# Mutating a minibinder against a Campylobacterota lipocalin-domain protein

The target is a lipocalin/cytosolic fatty-acid binding domain-containing protein from Campylobacterota.

Target sequence: MKFLFLTIFFSSSIFANTLVDIKKFSGLWYEIARIENSFQTSCVASSVEYKLQENNTYDVYNRCFENELNGKLIEYNGFAKLENNQLFMRYFFIFRASYKIEYLNDYKTAVVSNDDYSNLWIMSRTPNIDKNELKKILDDLKNKMDISKLIFTKLDPKGRYK

Starting minibinder: SQTLAELNITIPFIKNYVAEGNLSPSVAAKMISITRAVRDGDPSAQAKIDALEEEAEAMGDDGDEGVDEFDELTEPRQMRRFLKEVRLLRAKL

The predicted pose of the binder on its target:
């Protein structure tokens, strides 16, 4: 009984003691889906790039195209540090955020969210995601949030991101 | 230009910060008004900047050296950092 409760809690926290490898997490991620937010309203083909620096933080490049795949490139930048499974973001000016990497499959697919699920991204190394994996992610998210709020991002099948 | 792009994206980020409870609506309205005035080359921009700086000074000094760059800022520090950055962007226009 006590042993079972401990096991369930540990697995639901996605290895709470496991450190995400900062080098393996670095690089380009395509946005597969997002919760609607005020700063991506015109975005298609959104992506984020984490460039690891010598001080073990990231330079962060957020990109999308305005309204259509051949639209104007929109880019805004920031900095991040990754401690355990938490991404601490420092955007330009005053803007700060903290997100949890709550799902990570061999550094190929990730789900990143804040505590109340007012912000969430499903991300992939490629401009697509395996349909069975996506179904498993969505089935898990149904227990935590209203998944009808997800916007599935229009992506360039050739993977253009800039 | 990149300067105009940064000024344009600032407004939706301020609105999101208010929605998350990280910035008071009254300070946010002043920041948005300043951002628009700077972006548009409105001569009222300087008076708006000076007014917000006076308000931040009235709230006291919060130049804590121990604050992690990734931590949430106090409201007086948010105001001071915003004014510093908007002045830099204005100078590039």
């Amino acid at each position: 009984m006590k042993f079972l409760f401990l096991t369930i809690f540990f697995s639901s926290s996605i290895f709470a003691n496991t450190l995400v490898d900062i080098k393996k997490f670095s690089g380009l991620w395509y946005e597969i889906a997002r919760i609607e937010n005020s700063f991506q309203t015109s975005c298609v083909a959104s992506s984020v790039e984490y460039k690891l620096q010598e001080n073990n933080t990231y330079d962060v490049y957020n990109r999308c195209f305005e309204n259509e795949l051949n639209g104007k490139l929109i880019e805004y930048n920031g900095f991040a540090k990754l401690e355990n499974n938490q991404l601490f973001m420092r955007y330009f000016f005053i803007f700060r955020a903290s997100y949890k990497i709550e799902y990570l499959n061999d550094y190929k697919t990730a789900v990143v969210s804040n505590d109340d699920y007012s912000n969430l991204w499903i991300m992939s190394r490629t401009p697509n995601i395996d349909k069975n994996e996506l179904k498993k992610i969505l089935d898990d998210l149904k227990n935590k949030m209203d998944i009808s709020k997800l916007i599935f991002t229009k992506l360039d099948p050739k993977g253009r991101y800039k | 230009s990149q300067t105009l792009a940064e000024l344009n994206i600032t407004i939706p980020f301020i609105k999101n910060y208010v929605a998350e409870g990280n910035l008071s609506p009254s300070v946010a309205a002043k920041m948005i008004s300043i951002t628009r005035a700077v972006r548009d080359g409105d001569p009222s921009a300087q008076a708006k900047i000076d007014a917000l700086e006076e308000e931040a000074e009235a709230m006291g000094d919060d130049g804590d050296e121990g604050v992690d760059e990734f931590d949430e800022l106090t409201e007086p520090r948010q105001m001071r950092r915003f004014l510093k950055e908007v002045r830099l962007l204005r100078a590039k226009l």

All structures and binding effects here come from computational prediction, and none has been measured.

## Step 1: I14D, E69D and F70Y

Binder Ile14, in helix 1, rests against target Phe95. In a binder loop, Glu69 contacts target Arg90 and Arg96, while Phe70 lies across target Phe79, Ala80, Lys81, Phe88 and Arg90.

The prediction is a large regression from the starting design, which remains the parent sequence. The variant cannot be placed reliably, so its contacts are unknown. A carboxylate beside target Phe95 is a plausible culprit, but the three mutations cannot be separated.

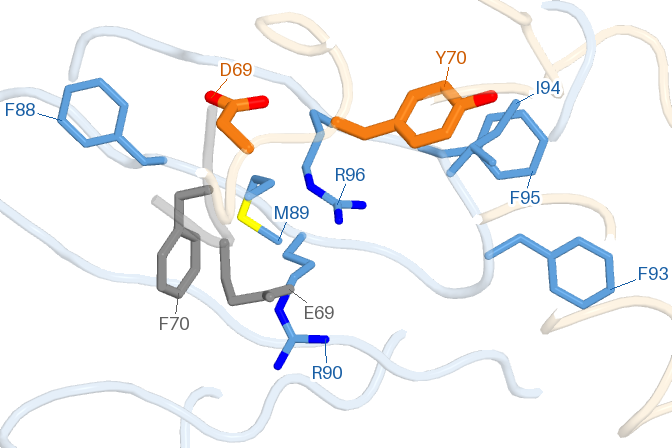
F70Y and E69D laid onto the earlier pose near target Phe88, Arg90 and Arg96, with old side chains gray, new ones orange and target residues blue. Each close-up shows one of several predicted models, with close polar atoms joined by dashes; only those that persist from model to model count as bonds in the text.

## Step 2: F13M

Binder Phe13, in helix 1, sits among the target aromatics Phe39, Tyr76, Tyr91, Phe92 and Phe95.

The outcome of F13M is no real change in predicted binding, and Phe13 stays. Methionine reaches only Tyr91 and Phe95, while binder Ile9 picks up target Tyr76. A flexible hydrophobic side chain seems sufficient, perhaps with help from that neighbor.

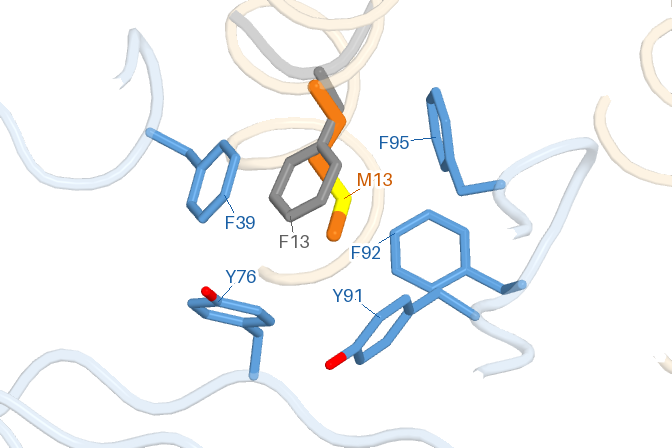
F13M among target Phe39, Tyr76, Tyr91, Phe92 and Phe95.

## Step 3: E6Q

Binder Glu6, early in helix 1, has no consistent partner on the target.

On this prediction, E6Q would make binding stronger, so it joins the parent sequence. Gln6 settles against target Phe92. A neutral amide is easier to strip of water than a carboxylate, which probably helps it approach the ring.

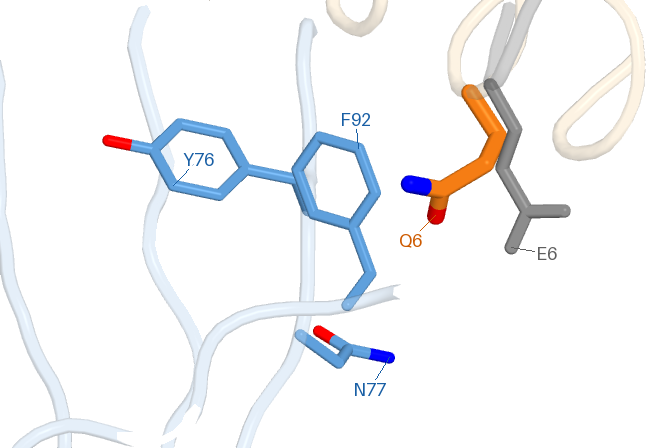
E6Q near target Tyr76, Asn77 and Phe92.

## Step 4: R77Q

Binder Arg77, in helix 4, makes no lasting contact with the target.

R77Q yields a much looser binder in the model and is dropped. Gln77 also stays clear of the target, but the pose shifts. Binder Glu69 gains a salt bridge to target Arg96, while helix 1 loses contacts with target Ser38, Phe92 and Phe93. Direct contacts at position 77 do not explain this.

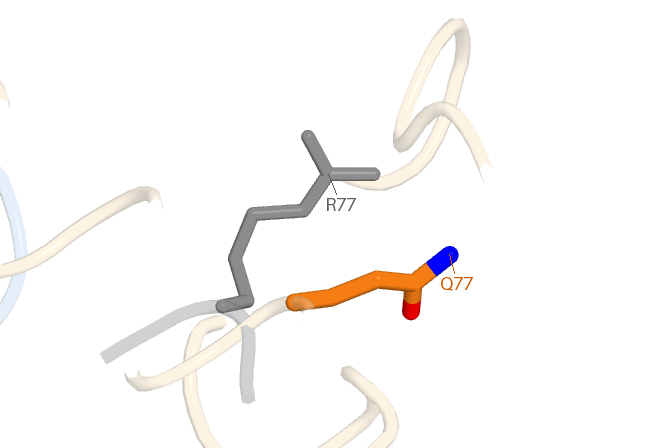
R77Q, with no target residue near enough to draw.

## Step 5: E69W, Q78F and R81K

Binder Glu69 has a salt bridge to target Arg90 and a backbone hydrogen bond to target Arg96. In helix 4, Gln78 and Arg81 touch target Ile94, with Arg81 close to both target arginines.

Together these mutations are a major predicted setback, and none is kept. Trp69 meets target Phe79, Ala80 and Lys81, Phe78 adds target Phe95, and binder Lys81 retains target Ile94. The Arg90 salt bridge goes, as do helix 1 contacts with target Ser38, Phe92 and Phe93. The added bulk may unseat that helix, though no single mutation can be blamed.

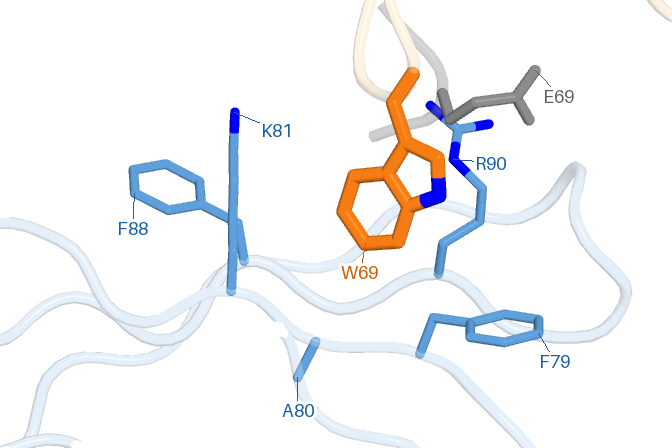
E69W beside target Phe79, Ala80, Lys81, Phe88 and Arg90.

## Step 6: N16D

Binder Asn16, in helix 1, leans on target Phe39.

N16D is computed as a regression from the parent sequence, so Asn16 stays. Asp16 keeps Phe39 and hydrogen-bonds to target Ser38, but binder Pro12 loses Phe39. The new bond may not repay the cost of a charge beside that ring.

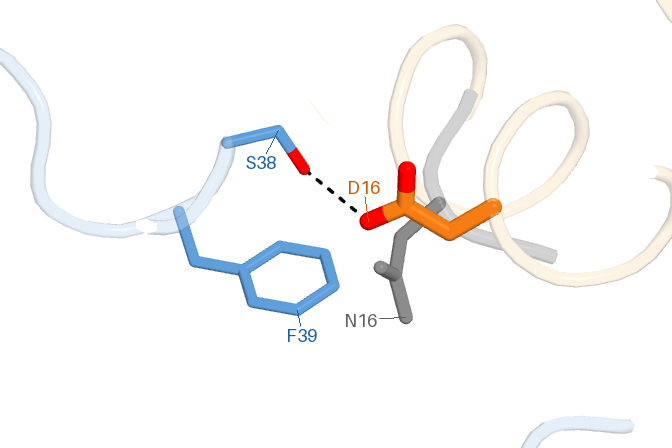
N16D beside target Ser38 and Phe39.

## Step 7: D68S

Binder Asp68, in the loop, forms a salt bridge with target Lys81.

The modelled outcome is essentially unchanged binding, and Asp68 is retained. Ser68 only grazes Lys81, and binder Glu72 loses target Arg96. The bridge appears to contribute little, as is common where water competes for the charges.

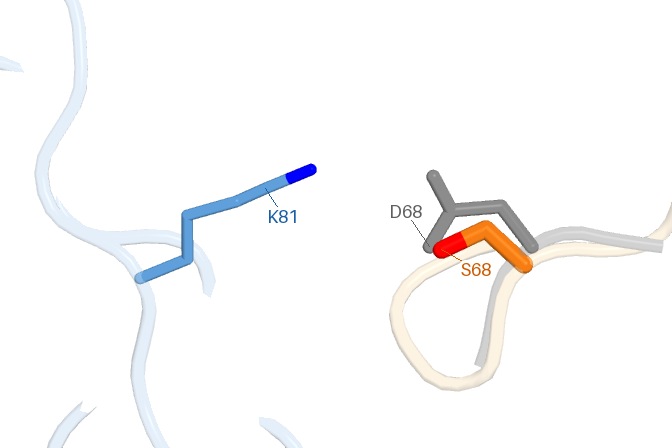
D68S beside target Lys81.

## Step 8: I9F

Binder Ile9, in helix 1, fits against target Phe39, Tyr76 and Phe92.

I9F is expected to weaken binding and is not kept. Phe9 holds Tyr76 but trades the other two rings for target Ile74, and binder Pro12 loses its packing against target Ser38. The larger, flat side chain probably fits this site poorly, despite its aromatic surroundings.

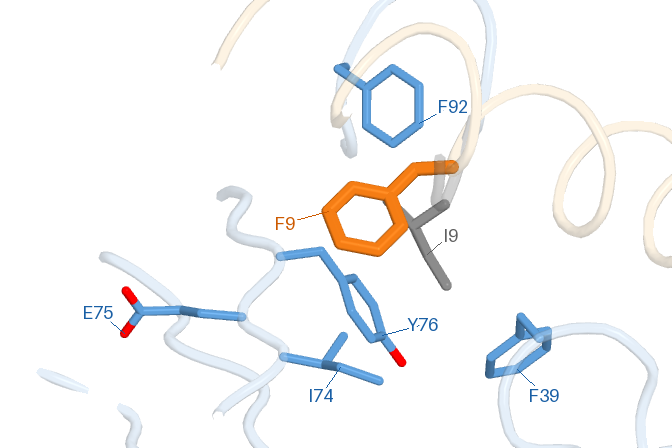
I9F near target Phe39, Ile74, Tyr76 and Phe92.

## Step 9: P12I, Y17D and E85A

In helix 1, binder Pro12 touches target Ser38 and Phe39, with a backbone hydrogen bond to Ser38. Binder Tyr17 covers target Ile94 and Phe95 and hydrogen-bonds to the target backbone at Ile94 and Arg96. Glu85, in helix 4, touches target Phe93.

This combination yields a looser predicted binder, leaving the parent sequence unchanged. Ile12 keeps the packing without the hydrogen bond, Asp17 loses Ile94, and Ala85 merely brushes target Phe92. Lost hydrogen bonds and reduced helix 1 packing may be responsible, but no mutation is isolated.

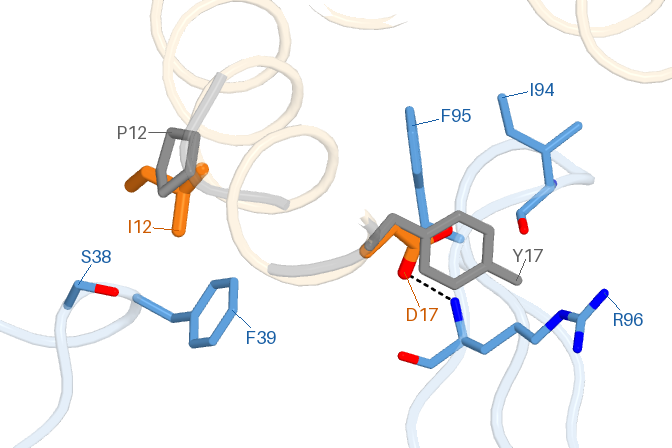
Y17D and P12I near target Ser38, Phe39, Ile94, Phe95 and Arg96, with the old binder laid onto the new pose.

## Step 10: L73S, R81H and F82I

Binder Leu73, in the loop, and Arg81, in helix 4, both touch target Ile94. Binder Phe82 meets target Phe93.

In short, the trio is a severe predicted setback and is discarded. No dependable binding arrangement emerges. Shrinking all three side chains could uncover those hydrophobic target residues or disturb the binder's own packing.

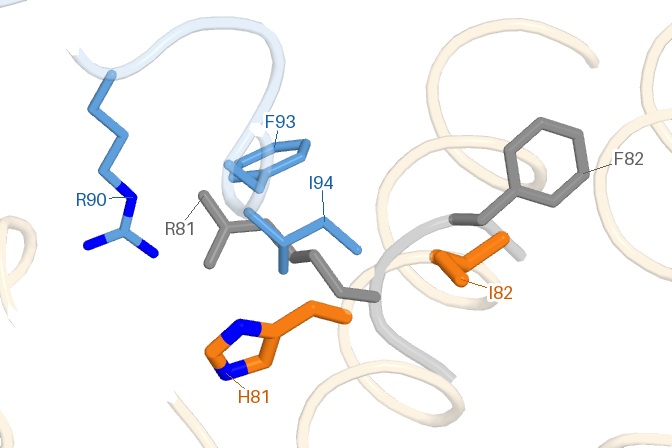
R81H and F82I with target Arg90, Phe93 and Ile94.

## Step 11: E85S

Binder Glu85 lies against target Phe93, and here it changes alone.

E85S comes out level with the parent sequence in predicted binding and is not adopted. Ser85 still touches Phe93, suggesting that this contact needs neither glutamate's length nor its charge.

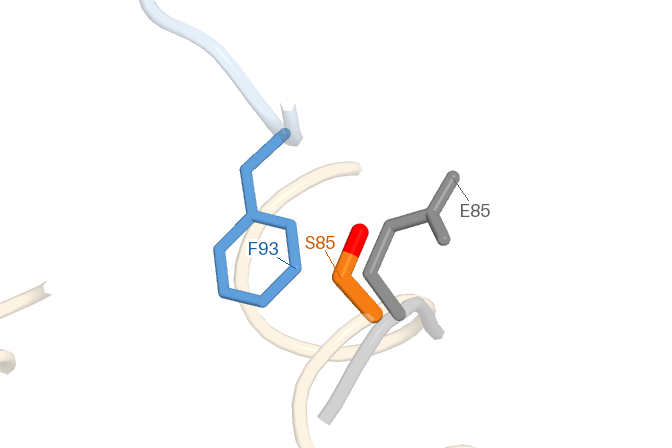
E85S beside target Phe93.

## Step 12: L23Y

Binder Leu23, in the loop after helix 1, makes only glancing contact with target Ile94.

The outcome of L23Y is a large loss of predicted binding, so Leu23 stays. Tyr23 reaches target Phe95 and other contacts appear, but binder Thr10 loses target Phe93, and binder Pro12 loses target Phe39 and its hydrogen bond to target Ser38. The ring may wedge helix 1 out of position.

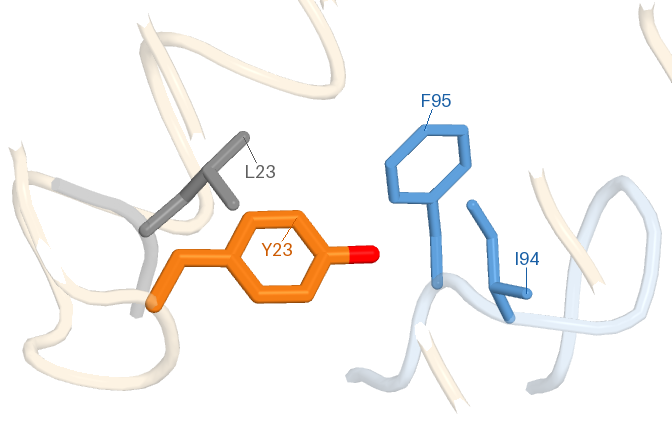
L23Y near target Ile94 and Phe95.

## Step 13: T10M

Binder Thr10, in helix 1, touches target Phe93 and Phe95.

On this prediction, T10M would strengthen binding, and it is carried forward. Met10 lies against target Phe92 instead. Binder Gln2 gains hydrogen bonds to the target backbone at Leu73 and Glu75, and binder Glu69 gains a backbone hydrogen bond to target Arg90. Binder Tyr17 and Met31 lose packing with target Ile94, and the bond to target Ser38 goes. A longer nonpolar side chain probably suits this aromatic surface, though the wider rearrangement may also contribute.

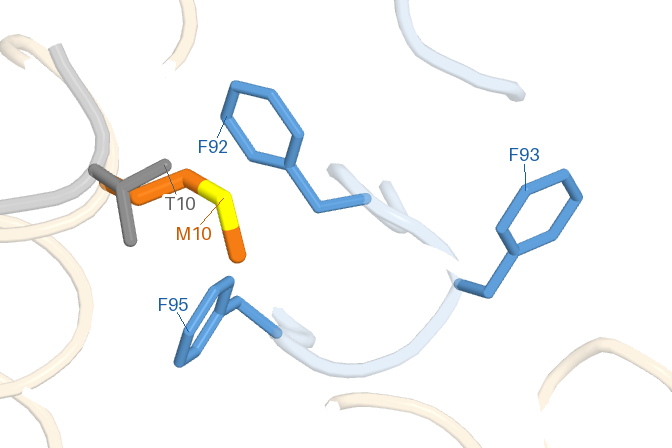
T10M near target Phe92, Phe93 and Phe95.

## Step 14: Q2N, V18A and E85A

In helix 1, binder Gln2 bonds to the target backbone at Leu73 and Glu75, while binder Val18 has no regular target partner. Binder Glu85 now touches target Phe92 and Phe93.

These mutations yield a tighter predicted binder, and all enter the parent sequence. Asn2 keeps the Glu75 bond, Ala18 stays off the interface, and binder Asp68 loses its salt bridge. Ala85 touches target Phe93, joined by binder Lys84 and Leu88, so a smaller residue may let helix 4 close around that ring. However, E85A was also in the weaker step 9 variant and E85S was neutral, so the credit belongs to the set.

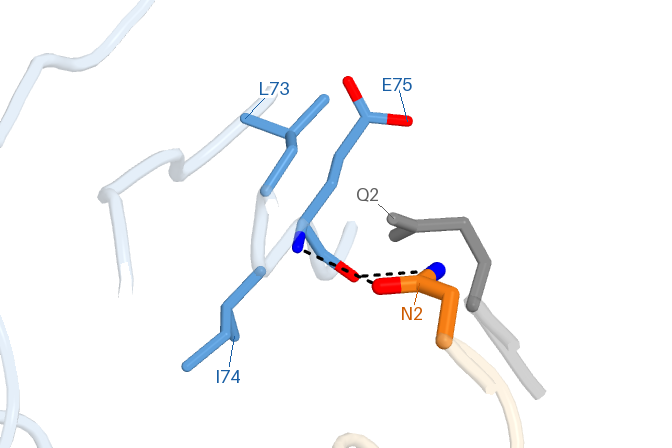
Q2N beside target Leu73, Ile74 and Glu75.

## Step 15: N16D

Binder Asn16 still rests on target Phe39 in the updated parent sequence.

The prediction for N16D is a neutral change, and Asn16 stays. Asp16 again hydrogen-bonds to target Ser38, but now leaves Phe39. Keeping the charge off the ring may explain the milder result than in step 6.

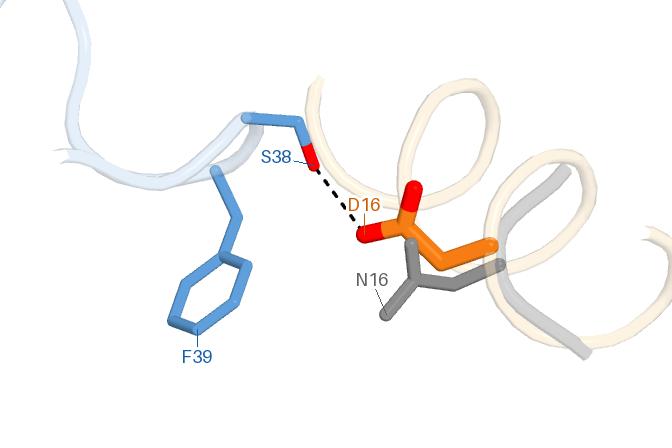
N16D in the updated parent sequence, near target Ser38 and Phe39.

## The resulting design

The best design carries Q2N, E6Q, T10M, V18A and E85A. It is predicted to bind far better than the start, with a confidently modelled interface.

Final sequence: SNTLAQLNIMIPFIKNYAAEGNLSPSVAAKMISITRAVRDGDPSAQAKIDALEEEAEAMGDDGDEGVDEFDELTEPRQMRRFLKAVRLLRAKL

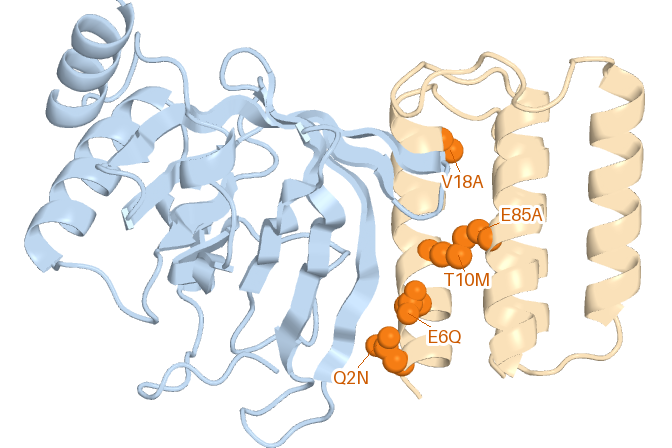
The final complex, with the target pale blue, the binder pale orange and side chains that differ from the start as orange spheres.

## What this target wants

The predictions favor uncharged side chains along helix 1, facing target Phe39, Tyr76, Tyr91, Phe92 and Phe95. On the binder, that means an amide at 6, isoleucine over phenylalanine at 9, methionine at 10, and phenylalanine or methionine at 13. Binder Pro12, Ile14 and Tyr17 add packing, and Asn2 and Tyr17 bond to the target backbone, although these positions change only in combinations.

Binder loop residues 69 to 73 cover the patch around target Phe79 and Arg90, while helix 4 surrounds target Phe93 and Ile94. Grouped results favor preserving binder Glu69, Phe70, Leu73, Gln78, Arg81 and Phe82. Position 85 accepts a small residue, and the salt bridge at 68 looks dispensable.

The predictions argue against new acids facing the target's aromatic rings, extra bulk at binder positions 9 and 23, and glutamine in place of binder Arg77, even though that arginine sits outside the interface.